The target is a polymerase beta nucleotidyltransferase domain-containing protein from the Parcubacteria group.

Target sequence: MEITDKIKNISDKIVAEYKPEKIILFGSFAWGNPTKDSDIDLLVVKKSDKSPFDRVRDVYRIIFSMGGAIDILVYTPEQIERRKKINDPFILKIINEGKLLYAR

Starting nanobody, numbered sequentially along the chain: QVQLVESGGGSVQPGGSLRLSCVVSGYNVRNNENGWFRQVPGKGLEWVSGIRQSLGKKYYADSVKGRFTISQDNAKNTVYLQMNSLKPEDTAMYYCAAFVLYPTSEALRAYWGKGTQVTVSS

This is the structural model for those sequences.
């Protein structure tokens, strides 16, 4: 299976079972030079009142059968706006240079 | 830098018991969610159990409820998984995980150990 197909399958499963607002691919598969050992890095944006721990755990429960080299961050839209307001270079790089895989 | 080192794996007969340990450095176990995952060769990673001691909460997958107990020792910065009534289906590489909240960035990151093998066979 091509890595592009795997990334799409992961995104589709998160969309179907978690119903996020957005999924953005970042890291080496979006803007770098990926290797066989590179993690698939995903930012999932989800409206939620759950704790950061519960959000990340819920996504890992959905994708755990799809392999172990997947790194997940789960932010709410409010967190994204707070990070943008303070010019967080990490979040700005993801939203400006990442690959949008899904948007509601 | 966060490091997790698992130990306590081994071979055991069905019905037996093992206790896994995960020694953590680079953060305090009491301030984060810690957990156990497992992987059967050729299968995906399965979540097993989690603990968030600051909230007094412990979690278990349905497949291990009543047989496995997660705990931690904050003084030793160590997370444990007591596994009783082991079945051949529990055979897997067991990984310790930490979910670390970085308050300044609001990022929650997952860190993984290298795993310890558990084999249940007659």
């Amino acid at each position: 299976m091509e890595i592009t197909d795997k990334i799409k399958n992961i995104s589709d499963k998160i969309v179907a079972e978690y119903k996020p607002e957005k999924i953005i691919l970042f890291g080496s598969f979006a803007w770098g030079n990926p290797t066989k050992d590179s993690d698939i890095d995903l930012l999932v944006v989800k409206k939620s009142d759950k704790s950061p721990f519960d959000r990340v755990r819920d996504v890992y429960r959905i994708i755990f059968s799809m392999g172990g080299a997947i790194d997940i961050l789960v932010y709410t839209p409010e967190q994204i706006e707070r990070r943008k307001k303070i010019n967080d270079p990490f979040i700005l790089k993801i939203i400006n240079e990442g690959k949008l895989l899904y948007a509601r | 830098q966060v490091q997790l080192v698992e130990s306590g794996g081994g071979s055991v007969q069905p019905g037996g018991s093992l206790r896994l340990s995960c020694v953590v450095s680079g953060y305090n176990v009491r301030n984060n969610e810690n957990g156990w995952f497992r992987q059967v060769p050729g299968k995906g990673l399965e979540w097993v159990s989690g603990i968030r001691q600051s909230l007094g909460k412990k979690y278990y997958a349905d497949s291990v409820k009543g047989r496995f107990t997660i705990s931690q020792d904050n003084a030793k910065n160590t997370v444990y998984l007591q596994m009783n009534s082991l079945k051949p289906e529990d055979t897997a590489m067991y990984y310790c995980a930490a979910f670390v909240l970085y308050p300044t960035s609001e990022a929650l990151r997952a860190y993984w150990g290298k795993g310890t093998q558990v084999t249940v066979s007659s």

Every structure and binding effect described here is a computational prediction, not a measurement.

## Trial 1: One swap in CDR2, three in CDR3

Are Arg52Tyr, Thr104Gly, Ser105Arg and Arg109Gly together bad news for the nanobody? Yes, predicted binding worsens, and the starting design remains the incumbent, our best so far.

In that design, binder Arg52 rests against target Phe53, Thr104 and Ser105 make backbone hydrogen bonds across the interface, and Arg109 forms a salt bridge with target Asp71. The variant cannot be placed reliably on the target, so the blame stays with the group.

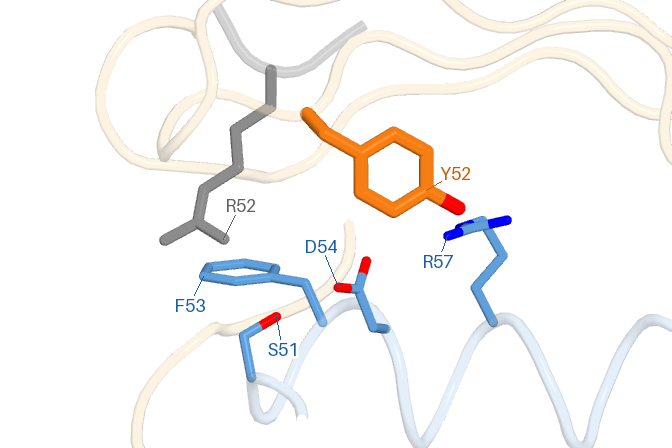
Arg52Tyr, overlaid on the earlier pose, with the old side chain gray, the new one orange, and target Ser51, Phe53, Asp54 and Arg57 blue. In every panel, a dashed line is a polar contact in that particular model; the text counts only contacts that most of the models share.

## Trial 2: Positions 108 and 109

What's the call on Leu108Arg with Arg109Phe: keep, cut or indifferent? Cut; modelled binding worsens.

Binder Leu108, in CDR3, sits on a hydrophobic patch of target Pro52, Phe53 and Val56. The pair brings a charge to that greasy spot while removing the charge that faces target Asp71. Either mismatch could hurt, though there is no dependable pose to check.

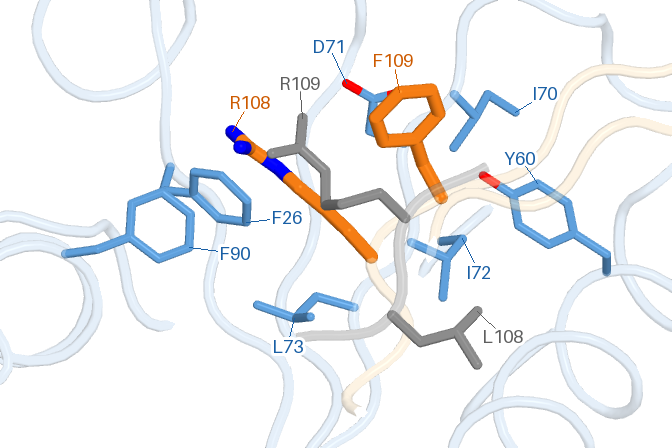
Leu108Arg and Arg109Phe, with target residues including Tyr60, Asp71 and Leu73.

## Trial 3: Two swaps each in CDR1 and CDR3

What is predicted for binding with Asn32Gly, Glu33Leu, Phe99Ile and Leu101Gly? Decline.

All four original side chains touch target Phe53, Asn32 only lightly. Binder Phe99 also reaches target Val56 and Tyr60, and Glu33 pairs with target Arg57. Thinning the cover around the Phe53 ring is a plausible cost, but the variant's placement is uncertain. The incumbent stays.

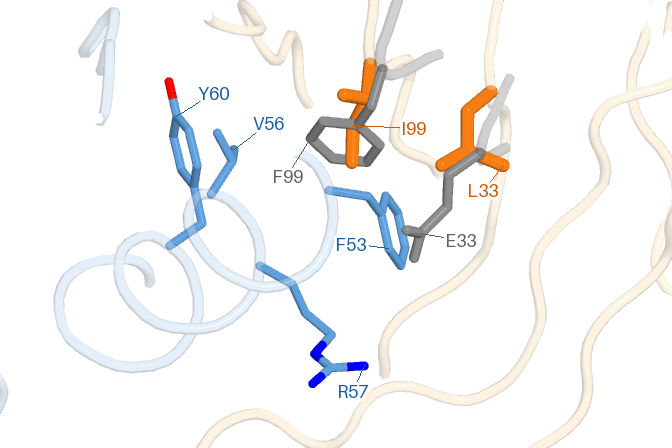
Phe99Ile and Glu33Leu beside target Phe53, Val56, Arg57 and Tyr60.

## Trial 4: Valine at 108

Is Leu108Val bad news for binding? No, it's very good news: the predicted gain is large, and this becomes the incumbent.

Valine is one carbon smaller, yet meets the same target Pro52, Phe53 and Val56. Elsewhere the interface shifts. Binder Phe37 gains contact with target Arg57, binder Tyr95 reaches target Phe64, and binder Phe99 trades target Tyr60 for Arg57. Backbone hydrogen bonds disappear between binder Leu45 and target Phe64, and between binder Ser105 and target Arg83. A more compact hydrophobic residue may let the whole nanobody settle into a better fit.

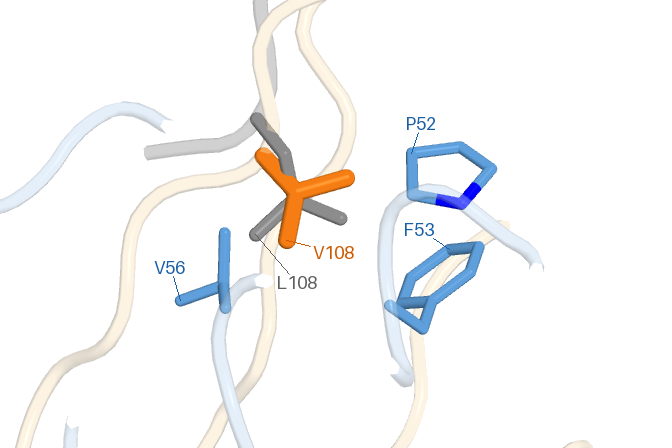
Leu108Val against target Pro52, Phe53 and Val56.

## Trial 5: Glutamine at 105

Keep, cut or indifferent on Ser105Gln? Indifferent; computed binding is about flat, and the incumbent holds.

This CDR3 position bonds to target Tyr75 through the backbone with either residue, which may be why a longer polar side chain matters little. Binder Glu106 adds a backbone hydrogen bond to target Gln79, without evident benefit.

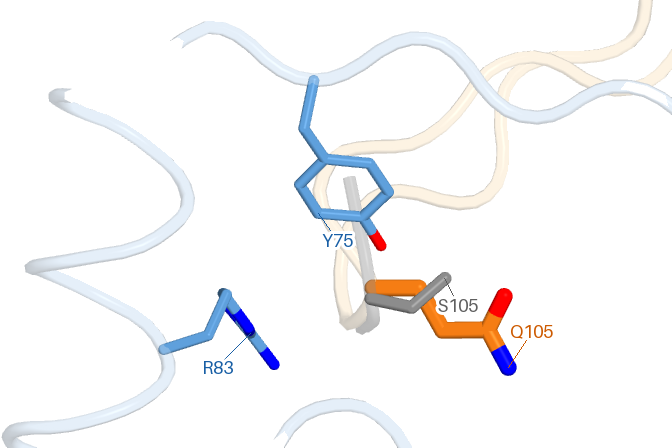
Ser105Gln near target Tyr75 and Arg83.

## Trial 6: Tyrosine at 99

Which word describes the predicted effect of Phe99Tyr on binding? Decline, so phenylalanine stays.

The CDR3 ring still lies against target Phe53, Val56 and Arg57. Binder Glu106 gains its backbone bond to target Gln79, while binder Tyr95 loses touch with target Phe64. The added hydroxyl may be awkward in these largely nonpolar surroundings, where it finds no hydrogen bond to the target.

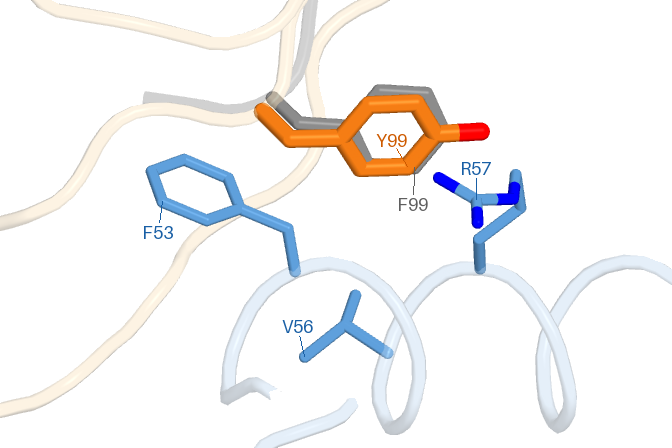
Phe99Tyr among target Phe53, Val56 and Arg57.

## Trial 7: Positions 33 and 105

May I ask whether Glu33Arg with Ser105Gln is bad news? No, it's good news for predicted binding, and both swaps join the incumbent.

Binder Glu33, in CDR1, has a salt bridge with target Arg57 but also sits near the negative target Asp54. Arginine gives up the bridge, ends that repulsion and keeps contact with target Phe53. The backbone bond from binder Glu106 to target Gln79 appears again. Since Ser105Gln alone is neutral, Glu33Arg probably drives the gain, perhaps because its charge suits the neighborhood of Asp54.

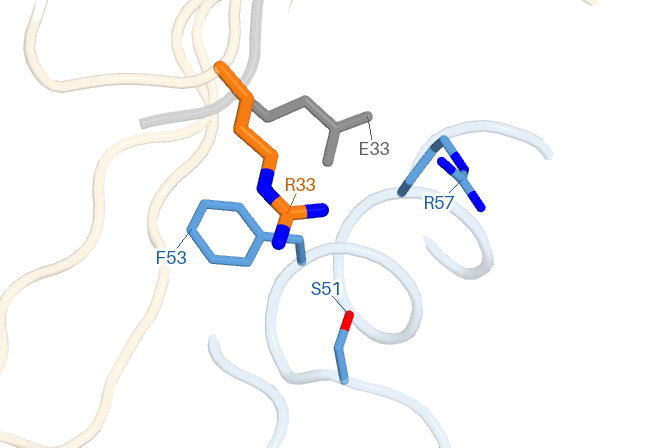
Glu33Arg with target Ser51, Phe53 and Arg57.

## Trial 8: Tyrosine at 101

Does Leu101Tyr earn a keep, a cut or a shrug? A keep; modelled binding improves, giving a new incumbent.

Both side chains lean on target Phe53 from CDR3, and no new partner appears. One aromatic ring may simply fit against another better than leucine does, although the contacts alone don't explain the gain.

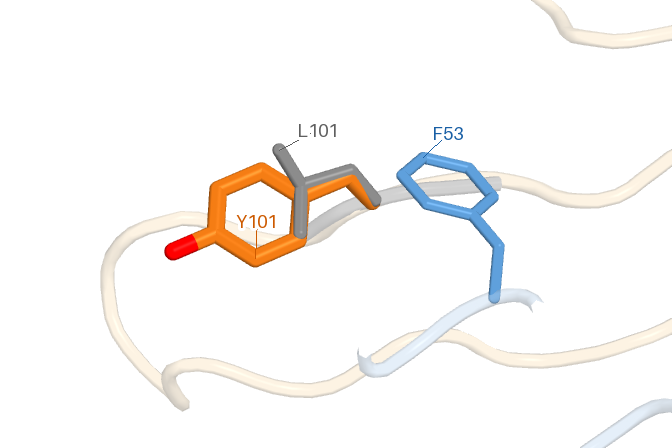
Leu101Tyr next to target Phe53.

## Trial 9: Leucine at 106

What does Glu106Leu mean for predicted binding? Decline, and a large one. The swap is dropped.

Binder Glu106, in CDR3, forms salt bridges with target Arg82 and Arg83. Leucine preserves the backbone bond to target Gln79 and still lies along Arg83, but offers the arginines no opposite charge. The likely lesson is that this positive patch wants an acidic, polar partner.

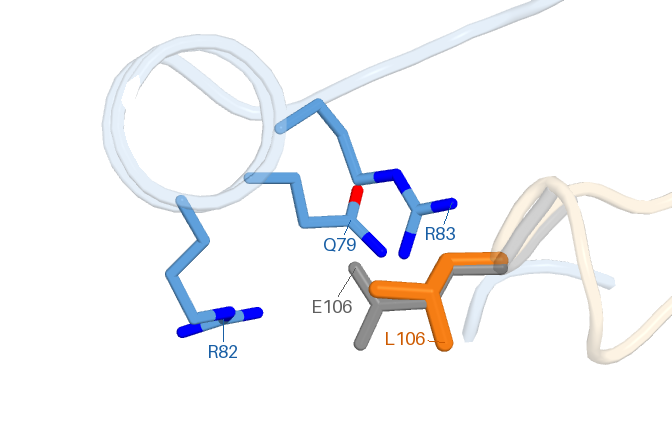
Glu106Leu facing target Gln79, Arg82 and Arg83.

## Trial 10: Positions 104 and 109

Is Thr104Leu with Arg109Val bad news for the binder? Yes, binding is expected to weaken, and neither is kept.

Binder position 104 retains its backbone bond to target Arg83. At binder position 109, valine loses the salt bridge to target Asp71 and only grazes target Leu73, where arginine makes solid contact. That loss is the likelier cause, though the swaps aren't tested separately.

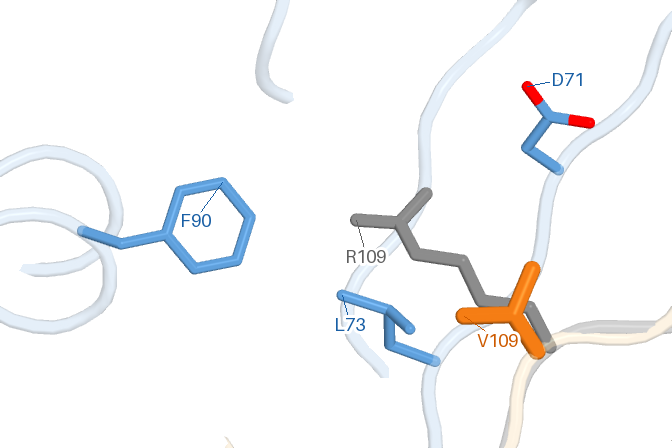
Arg109Val near target Asp71, Leu73 and Phe90.

## Trial 11: Positions 32 and 104

What's the call on Asn32Asp with Thr104Ser? Indifferent; predicted binding hardly moves, so the incumbent stands.

Binder position 32, in CDR1, has no lasting contact with the target as either amide or acid. Serine at binder position 104 keeps the backbone bond to target Arg83. Unchanged contacts fit the flat result.

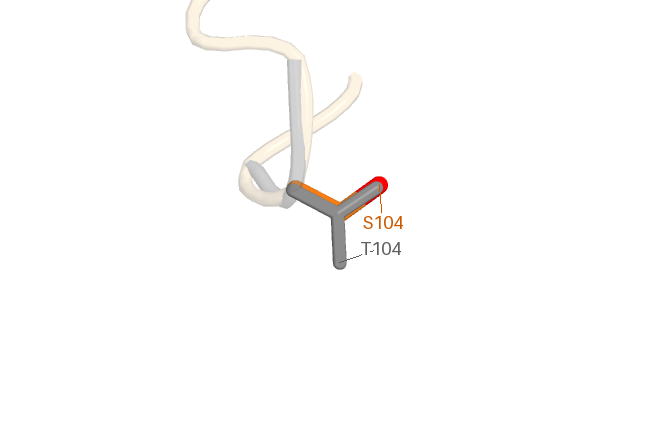
Thr104Ser, with no target residue close enough to draw.

## Trial 12: Positions 33 and 109

A verdict on the computed binding effect of Arg33Phe with Arg109Asn? Decline, and a steep one.

In the incumbent, binder Arg33 touches target Phe53, while binder Arg109 spans target Asp71 and Leu73. Both positive charges vanish, and asparagine has much less reach. Either change could matter, but no trustworthy pose emerges to distinguish them. Both arginines stay.

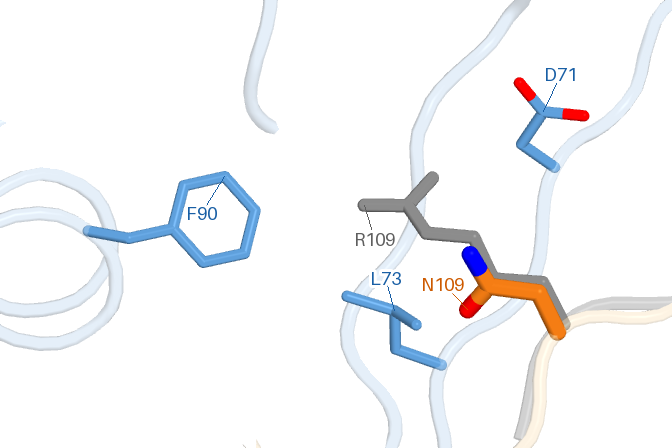
Arg109Asn beside target Asp71, Leu73 and Phe90.

## Trial 13: Serine at 104

Is Thr104Ser on its own bad news? No, it is predicted to be neither good nor bad, and the incumbent keeps threonine.

Serine is threonine minus a methyl group, and the backbone bond to target Arg83 survives its removal. That methyl seems to contribute little.

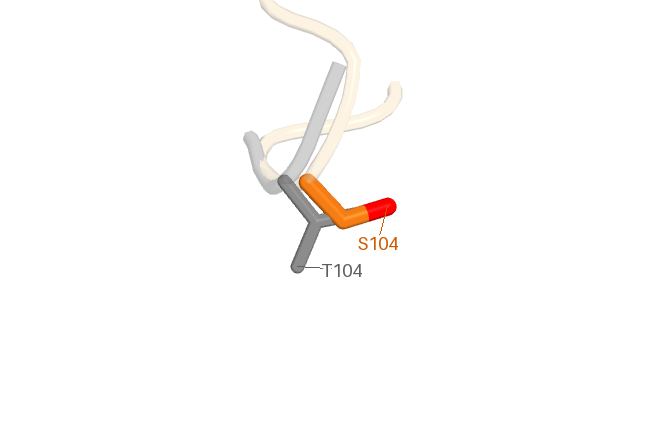
Thr104Ser in close-up, with no target residue near enough to appear.

## Trial 14: Four swaps along CDR3

Keep, cut or indifferent on Phe99Ser, Tyr101Gly, Thr104Leu and Arg109Gly? Cut; modelled binding is far worse.

The binder loses two rings that touch target Phe53, along with the arginine that pairs with target Asp71. Two new glycines may also loosen the loop. With no convincing bound arrangement for the variant, these remain suspects as a group.

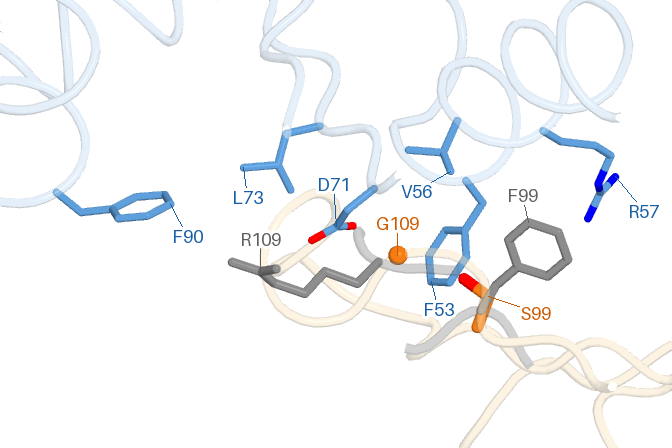
Phe99Ser and Arg109Gly, overlaid on the earlier pose, with target residues including Phe53, Val56, Asp71 and Leu73.

## Trial 15: Aspartate at 106

What is the predicted binding consequence of Glu106Asp? None, or close to it, so glutamate stays.

The shorter acid loses the salt bridges to target Arg82 and Arg83, but still touches Arg83 and adds a hydrogen bond to target Gln79 alongside the backbone one. Those bridges therefore look replaceable. Unlike leucine, aspartate keeps a negative charge near the arginines, and that or the new bond may compensate.

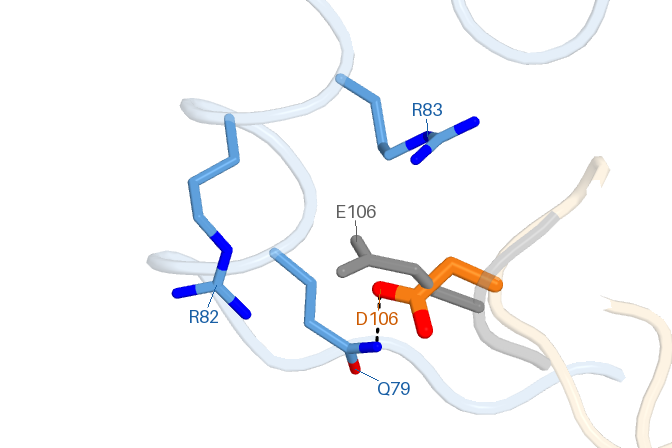
Glu106Asp with target Gln79, Arg82 and Arg83.

## Trial 16: Positions 29, 55, 102 and 107

Are Val29Phe, Leu55Ser, Tyr102Asn and Ala107Asn bad news together? No, they're good news for computed binding, and all four enter the incumbent.

Binder positions 29, 55 and 102, one in each CDR, make no persistent target contact before or after. In CDR3, binder Ala107 touches target Tyr75; asparagine keeps that contact, hydrogen bonds to the tyrosine and also reaches target Leu73. This is the most visible explanation, but the other swaps could help by shaping the loops.

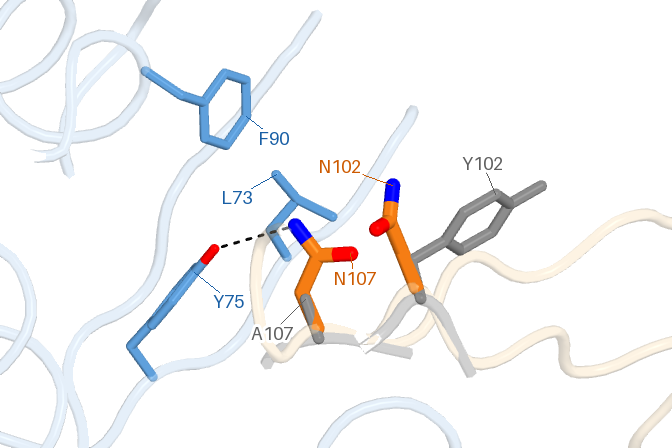
Ala107Asn and Tyr102Asn, with target Leu73, Tyr75 and Phe90.

## Trial 17: Positions 30, 53, 104 and 107

What's the call on Arg30Asp, Gln53Arg, Thr104Tyr and Asn107Pro? Cut; predicted binding falls sharply.

Binder Arg30 in CDR1 and Gln53 in CDR2 have no regular target partners to lose. Proline cannot reproduce the side-chain hydrogen bonding of asparagine near target Tyr75, and it constrains a stretch of CDR3 whose backbone bonds to the target. The bulky tyrosine could interfere too. The pose is too uncertain to say.

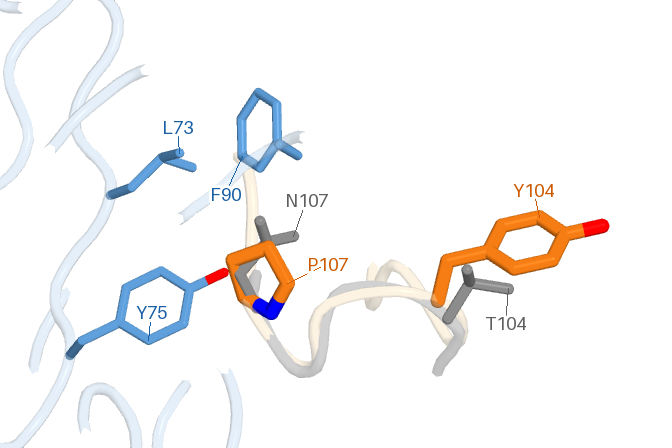
Asn107Pro and Thr104Tyr, with target Leu73, Tyr75 and Phe90.

## Trial 18: Positions 33 and 110

Which word sums up modelled binding after Arg33Val with Ala110Leu? Decline, so neither carries forward.

Binder position 33 still touches target Phe53, and position 110, in CDR3, still touches target Tyr60. However, binder Tyr101 comes away from Phe53, while framework Trp47 picks up target Arg57. That may be a poor trade, and either swap could cause it.

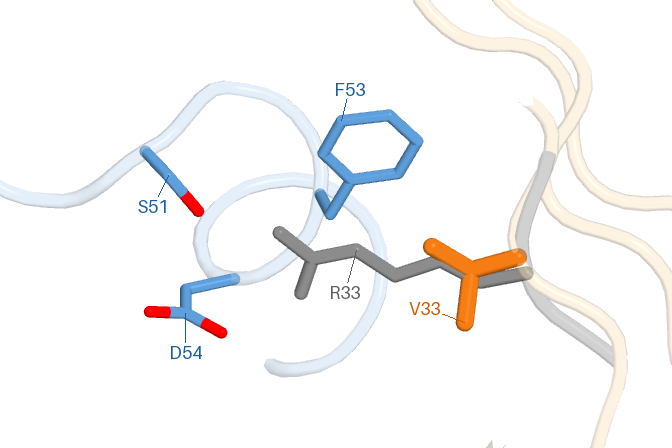
Arg33Val near target Ser51, Phe53 and Asp54.

## Trial 19: Positions 32, 99, 101 and 109

Is the combination of Asn32Gly, Phe99Ile, Tyr101Pro and Arg109Tyr bad news? Yes, very bad news for predicted binding, and the incumbent stays.

Binder Asn32 only brushes target Phe53, but Phe99 and Tyr101 both bear on it, and Arg109 supplies the charge opposite target Asp71. As in trial 14, a variant missing both rings and that charge has no credible pose, although no single swap can be blamed.

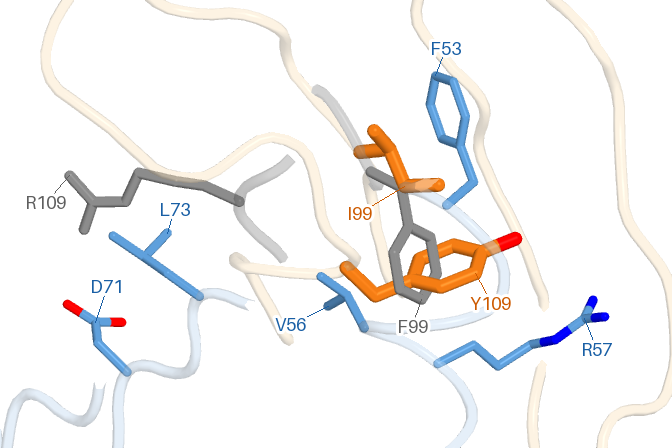
Phe99Ile and Arg109Tyr, overlaid on the earlier pose, with target Phe53, Val56, Arg57, Asp71 and Leu73.

## What the target wants

The best design is the incumbent from trial 16, predicted to bind far better than the start. It carries Val29Phe, Glu33Arg, Leu55Ser, Leu101Tyr, Tyr102Asn, Ser105Gln, Ala107Asn and Leu108Val.

Final sequence: QVQLVESGGGSVQPGGSLRLSCVVSGYNFRNNRNGWFRQVPGKGLEWVSGIRQSSGKKYYADSVKGRFTISQDNAKNTVYLQMNSLKPEDTAMYYCAAFVYNPTQENVRAYWGKGTQVTVSS

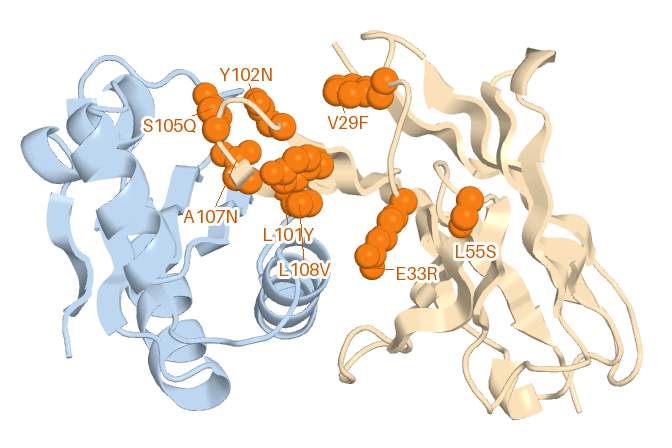
The final complex, with the target pale blue, the binder pale orange and the side chains that differ from the start as orange spheres.

The predictions favor a close fit around target Phe53: a compact valine at binder position 108, phenylalanine at 99, tyrosine at 101 and arginine at 33. Binder Phe37, Leu45, Tyr95, Ala110 and Trp112 extend this surface across target Arg57, Tyr60 and Phe64, though the framework residues go unvaried.

They also favor matched charges in CDR3, with an acid at 106 near target Arg82 and Arg83, and arginine at 109 opposite target Asp71. Every variant lacking Arg109 fares worse, though always with other swaps present. Asparagine at binder position 107 appears to suit target Tyr75, while binder positions 104 and 105 bond through the backbone and tolerate serine and glutamine, respectively.

The predictions argue against a hydroxyl on the ring at binder position 99 and a hydrophobic residue at 106. With less certainty, they also discourage a charge at 108, and glycine or proline in place of the CDR3 residues that meet the target.